The target is a peptidyl-tRNA hydrolase from a nematode of the order Rhabditida, or possibly one domain of it. Enzymes of this family release peptides from stranded tRNAs.

Target sequence: MGGIHSTNVINRQHKMVFVVNMSLKMGAGKLAAQVGHATLGVYRLAQRSEDGQHALDAWRISGEMKVVVKGHNTETLLDFFKQAKDLGLFAYIVSDAGRTQIPAGSRTVLGIFGPTHLVDLVTGELKLL

The site combines a leucine-rich helical surface, bordered by polar and charged residues, with the target's N-terminal loop. A 94-residue minibinder meets it mainly through two helices.

Starting binder: QSLLEFVDEVQQDFLSAIEERIRGYSKKELRREYIETMRRIRREVLEVARELRRTGRDVRREFRFRVGGVRQELTLRADARTGELTYTFRDASQ

Folding the sequences together gives this model.
Amino acid sequence: MGGIHSTNVINRQHKMVFVVNMSLKMGAGKLAAQVGHATLGVYRLAQRSEDGQHALDAWRISGEMKVVVKGHNTETLLDFFKQAKDLGLFAYIVSDAGRTQIPAGSRTVLGIFGPTHLVDLVTGELKLL
Amino acid sequence: QSLLEFVDEVQQDFLSAIEERIRGYSKKELRREYIETMRRIRREVLEVARELRRTGRDVRREFRFRVGGVRQELTLRADARTGELTYTFRDASQ
């Protein structure tokens, strides 16, 4: 372990990760739209604070990285939502109200945004969609 | 460099420092320890900065962390003359 300064941080890397509720068996079109809702939701949430605005700027400069991963069910999404919030990450969870035939209380997509090293602690074990 | 950028640096350096030493564990098995450690690092850095601002005096705090049997000591320093925050990690194998 080295000294006071890290040599790993030239540009602060941020990523946006979407955890899809695979138990709902959404068709491709619906899934894509739900990821779109999650993107806007977490983006608007981050815009509300100075820290979030700085994070969005860093993310934009580094290419607006987005990754879609598989979540097992609504319980998994809610658990990861809580873990993300505990780490100070921006997190937004989507429900498909009024136009869905999914069970009441179901969540479709969880969007998580922040520094890559923290986002990876929450979602890094999940498989890519 | 902002205070939260400093927090990110400390967190990343900690993760890099222990990654090779705990390769035999899955991150799932240690996830709670990782998350708690990241949260503690953030809290302690912010506390040190607040103490410096409140008192106008040098601050030095030491913390110990353990993830998967790997122990590290973090020393945080805030210099009242310059306003600079610095840190060091040391192996605290005990």

All structures and binding changes here are computed predictions, with nothing measured in the lab. Every edit is to the binder, and each variant is compared with the baseline, the best design so far.

What is the predicted binding outcome of L15->Q?

Result: Greatly impaired binding. Binder L15, in the first helix, rests against target H117, whereas the glutamine variant cannot be placed with confidence. A polar amide is probably a poor substitute for leucine against the histidine ring.

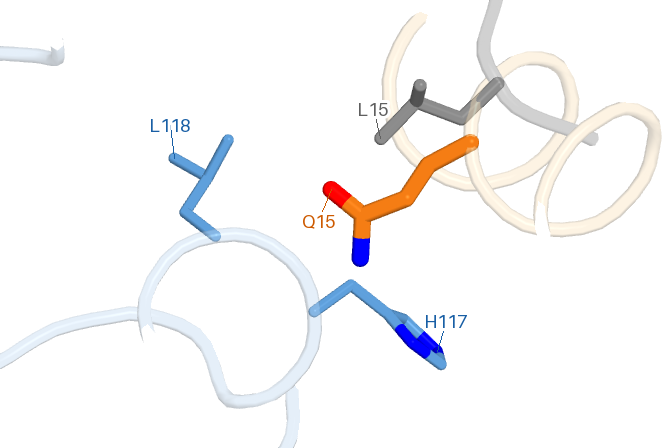
L15->Q beside target H117 and L118, with the old side chain gray, the new one orange and target residues blue. Here and below, any dashes link polar atoms that lie close in one sampled model; the text counts only contacts that most of the models share.

If we make L15->K, do we lose predicted affinity?

Result: Yes, it falls steeply. Lysine replaces the same contact with target H117, and again no reliable binding arrangement emerges. Together, the two variants suggest that this position prefers a nonpolar side chain in the starting pose.

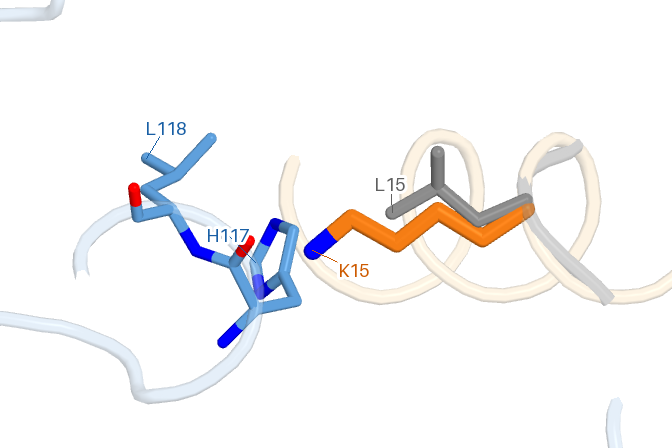
L15->K near target H117 and L118, with the variant overlaid on the baseline pose.

What consequence is M38->L expected to have for binding?

Result: Binding becomes weaker. Binder M38, in the second helix, lies against target L87 and L118; with leucine, the binder's placement is uncertain. Both side chains are hydrophobic, so methionine's reach and flexibility may be what matters.

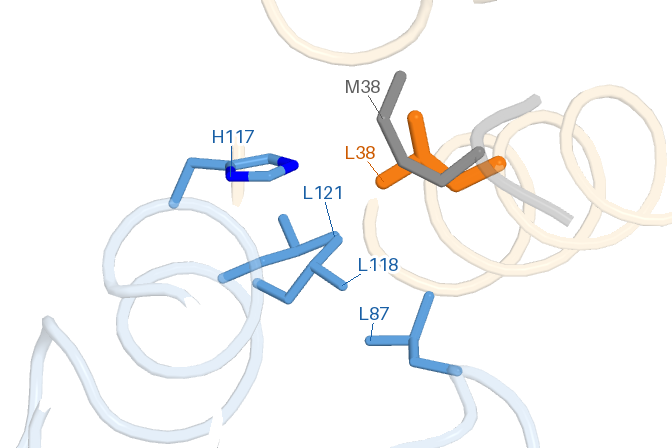
M38->L with target L87, H117, L118 and L121.

With I35->T, is modelled binding tightened or loosened?

Result: Loosened, by the look of it. Binder I35, also in the second helix, contacts target Q83 and L87. The threonine variant has no dependable pose, plausibly because a smaller, more polar side chain covers the target leucine less well.

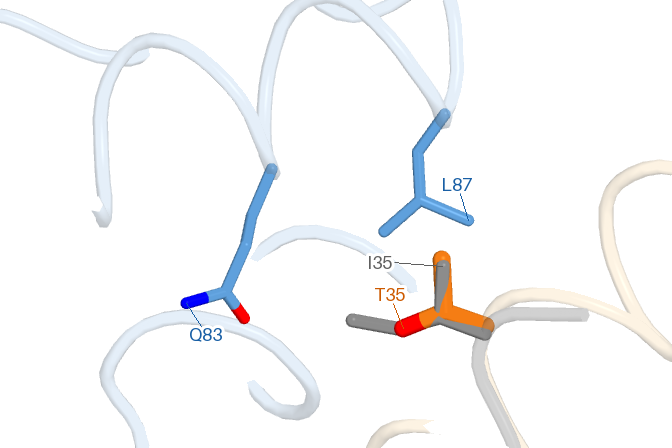
I35->T with target Q83 and L87.

How does the pair Y87->P and F89->Y affect predicted binding?

Result: Essentially unchanged binding. These residues of the binder's third strand only graze the target's N-terminus, and their replacements make no lasting contact. The pose shifts: binder D8 gives up its salt bridge to target R12 and meets P115, while binder R31 hydrogen-bonds to the backbone of target L121. The strand positions seem peripheral, and the starting design remains the baseline.

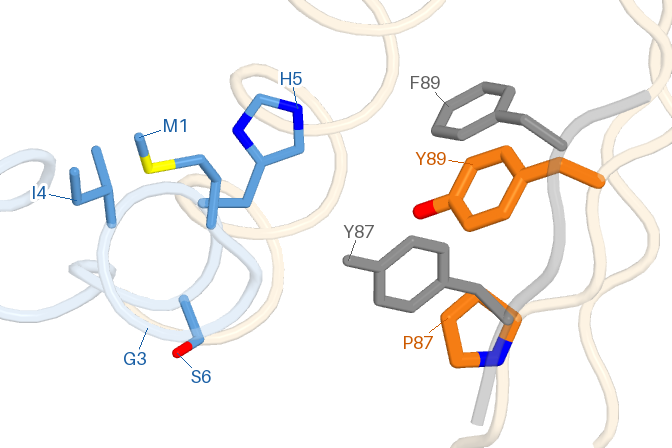
Y87->P and F89->Y near target M1, G3, I4, H5 and S6.

If we make E5->W and D13->Q, does predicted affinity drop?

Result: No, it stays about level. In the binder's first helix, W5 leans on target R12 much as E5 does, and Q13 brushes target N8 where D13 has no steady partner. The binder shifts, and its R31 bonds to the backbone of target L121, but neither edit is kept.

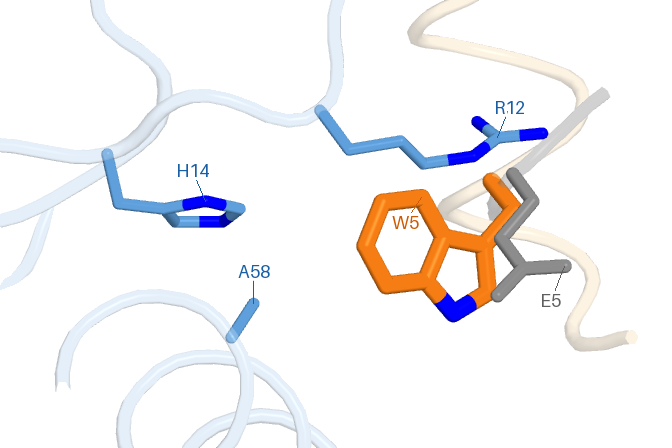
E5->W with target R12, H14 and A58.

What does D13->R do to computed binding?

Result: Binding becomes stronger. Where aspartate makes no stable contact, arginine hydrogen-bonds to the backbone of target S6 and lies against I10. Binder Q12 also gains contacts with target I10 and N11, including a backbone hydrogen bond to the latter, although binder D8 loses its salt bridge to target R12. Arginine's length probably helps it engage a loop that glutamine only brushes. This variant becomes the baseline.

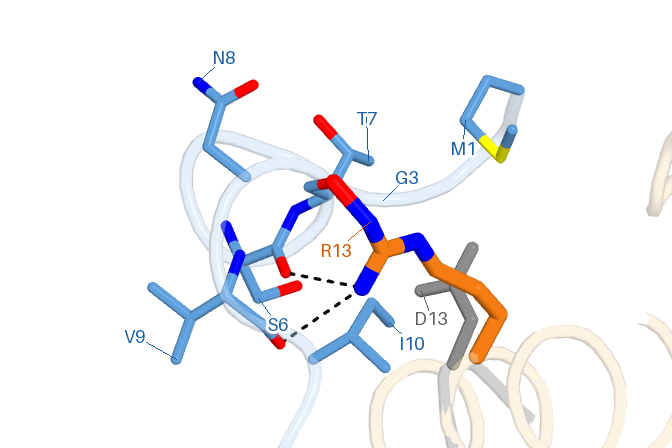
D13->R beside target M1, G3 and the stretch from S6 to I10.

With E5->Q and I35->K, is binding expected to tighten or loosen?

Result: It appears to loosen greatly. In the baseline, binder E5 scarcely reaches target R12, while binder I35 sits on target L87. The variant cannot be positioned reliably. A charge against that leucine is the likelier cause, given the threonine result, but the two edits are not separated.

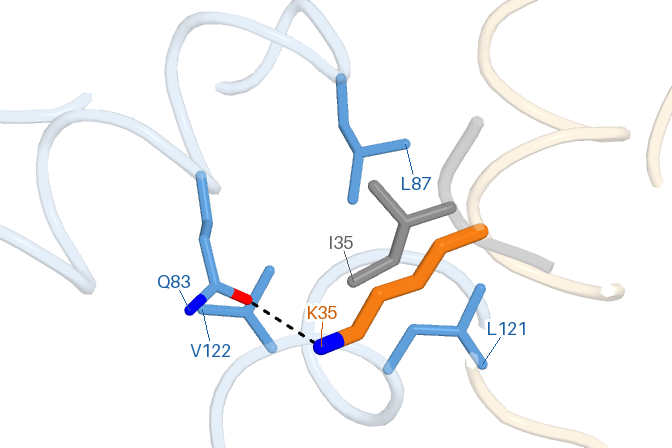
I35->K among target Q83, L87, L121 and V122.

What binding outcome is predicted for L15->I with Y34->I?

Result: Severely impaired binding. Binder L15 contacts target H117, and binder Y34, in the second helix, contacts target L121. With both replaced, the model finds no convincing pose. Isoleucine branches close to the backbone and may fit poorly despite being hydrophobic, though either edit could be responsible.

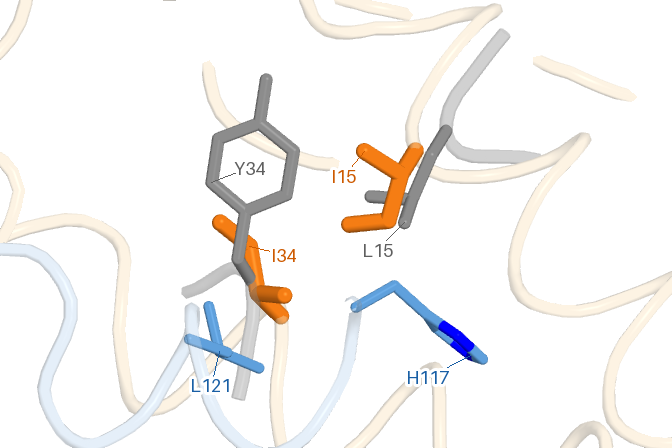
Y34->I and L15->I with target H117 and L121.

If we make D8->V, do we lose modelled affinity?

Result: Yes, a great deal. Binder D8, in the first helix, touches target P115 and H117, and the valine variant's placement is unresolved. The salt bridge to target R12 is already absent from the baseline, so the contacts leave this loss unexplained.

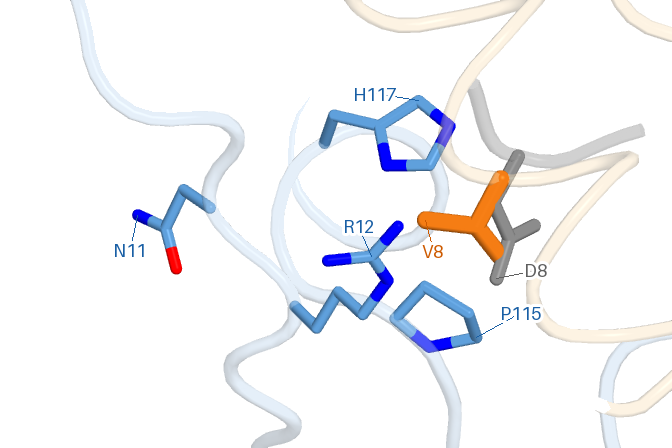
D8->V with target N11, R12, P115 and H117.

What consequence do L3->S and Q11->Y have for predicted binding?

Result: Binding becomes much stronger. In the binder's first helix, Y11 trades glutamine's hydrogen bond to target H117 for packing across H117, L118 and L121. Binder S3 hydrogen-bonds to target D51, where leucine has no steady contact.

The pose shifts too. Binder L4 moves from target D51 to P115, binder S2 meets D51, and binder E5 bonds to target H54. Binder L15 and M38 leave target H117 and L118, respectively. An aromatic ring plausibly suits this largely nonpolar patch, but neither edit is tested alone. Both join the baseline.

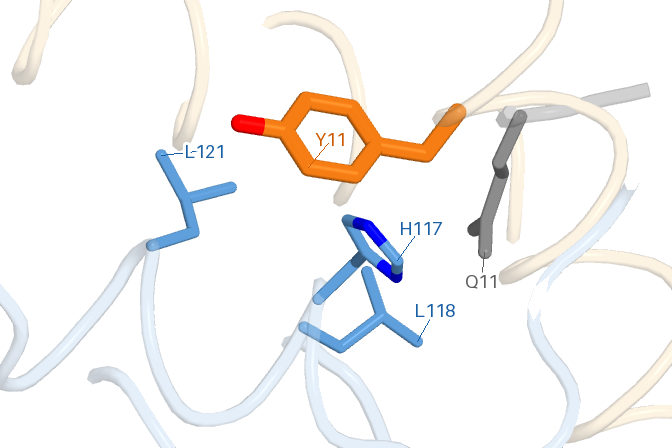
Q11->Y with target H117, L118 and L121.

With Y34->M, is computed binding tightened or loosened?

Result: Tightened, it seems. Binder M34 contacts target L121 just as the tyrosine does, and binder S3 loses its hydrogen bond to target D51. The contacts do not explain the gain, though flexible methionine may fit better now that binder Y11 shares that leucine. The edit is carried forward.

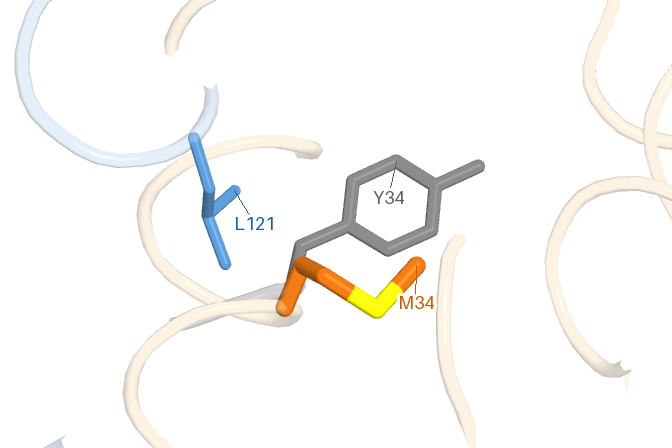
Y34->M beside target L121.

How does E5->A bear on predicted binding?

Result: Binding is about the same. Alanine gives up the packing and hydrogen bond between binder E5 and target H54, while binder S2 and S3 gain hydrogen bonds to target D51. Either these compensate or the histidine contact matters little. The baseline keeps E5.

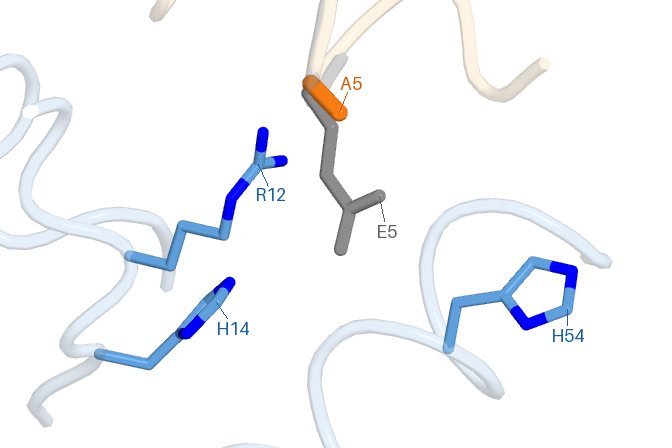
E5->A near target R12, H14 and H54.

If we make I35->E, is affinity expected to fall?

Result: Yes, sharply. Binder I35 now lies against target Q83 and L121, and the glutamate variant has no trustworthy pose. A carboxylate is probably costly to bury here, consistent with the losses in the threonine and lysine variants.

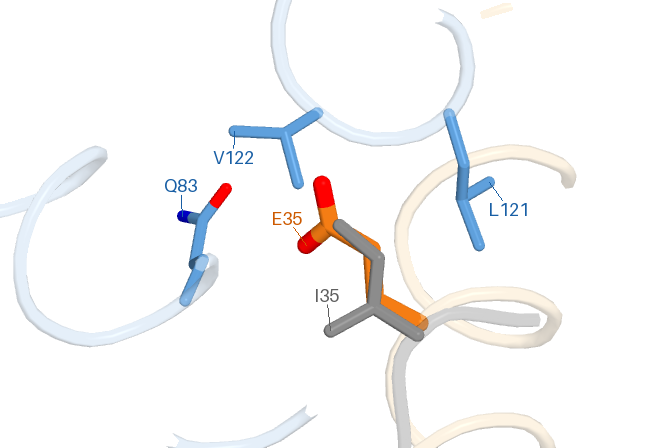
I35->E near target Q83, L121 and V122, with the variant overlaid on the baseline pose.

What effect does L4->N have on modelled binding?

Result: Binding becomes much weaker. Binder L4, early in the first helix, nestles against target F90 and P115. Asparagine instead hydrogen-bonds to target D51, and binder M38 gains contact with target L121. These additions apparently cannot replace leucine's hydrophobic packing against the two rings.

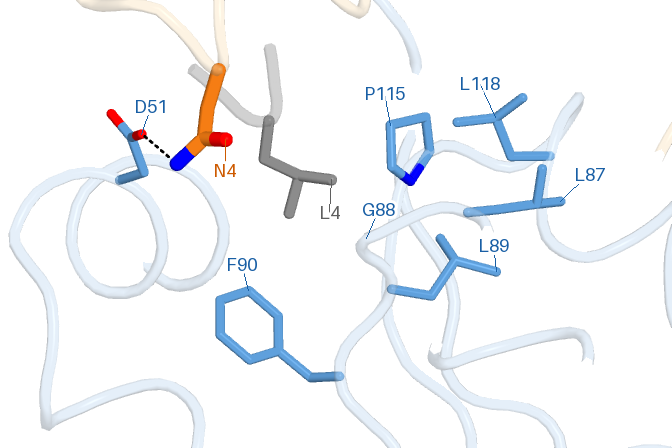
L4->N with target D51, L87, G88, L89, F90, P115 and L118.

With A17->I, is predicted binding tightened or loosened?

Result: Seemingly neither. This position in the binder's first helix has no steady target contact with either side chain. Elsewhere, binder E5, V7 and D8 gain contacts with target H14, L118 and the H117 backbone, respectively, while binder R13 leaves target I10. Extra bulk away from the interface seems to offer little, and the baseline keeps A17.

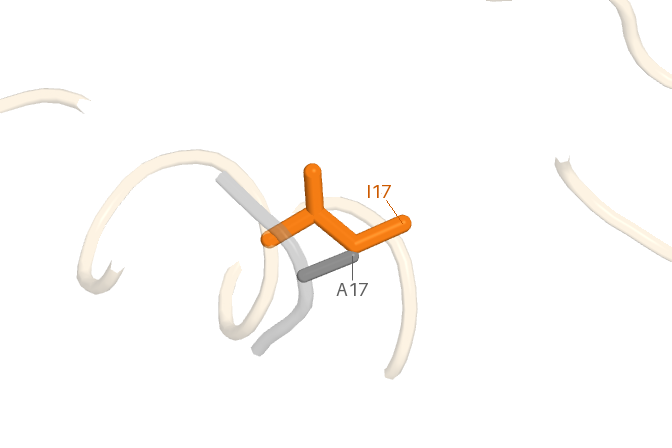
A17->I, with no target residue near enough to be drawn.

The best design overall carries L3->S, Q11->Y, D13->R and Y34->M. It is predicted to bind far better than the starting design, with a confidently modelled interface.

Final binder: QSSLEFVDEVYQRFLSAIEERIRGYSKKELRREMIETMRRIRREVLEVARELRRTGRDVRREFRFRVGGVRQELTLRADARTGELTYTFRDASQ

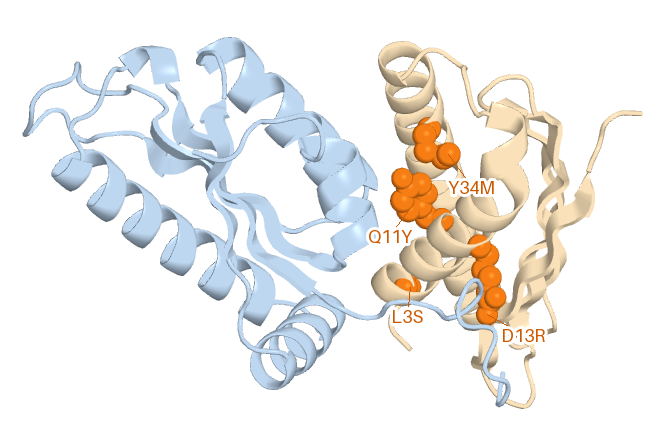
The final complex, with the target pale blue, the binder pale orange and side chains that differ from the start as orange spheres.

For this target, the predictions favor hydrophobic coverage of the central surface: leucine at binder position 4 against target F90 and P115, methionine at 34 against L121, and isoleucine at 35 against Q83 and L121. Tyrosine at binder position 11, introduced alongside serine at 3, spans target H117, L118 and L121.

Around this core, they favor long polar side chains. Binder R13, with Q12 beside it, bonds to the backbone of the target's N-terminal loop. Binder R31 bonds to target Q83 and the L121 and V122 backbone, and binder R39 pairs with target D86, although these two arginines are never varied.

The predictions argue against polar or charged replacements at binder positions 4, 15 and 35, valine for D8, and leucine for M38. The evidence for 8, 15 and 38 comes from before the pose shift that accompanies Y11 and S3. Binder positions 5, 17, 87 and 89 appear more tolerant, with no clear gain in predicted binding from the replacements tried.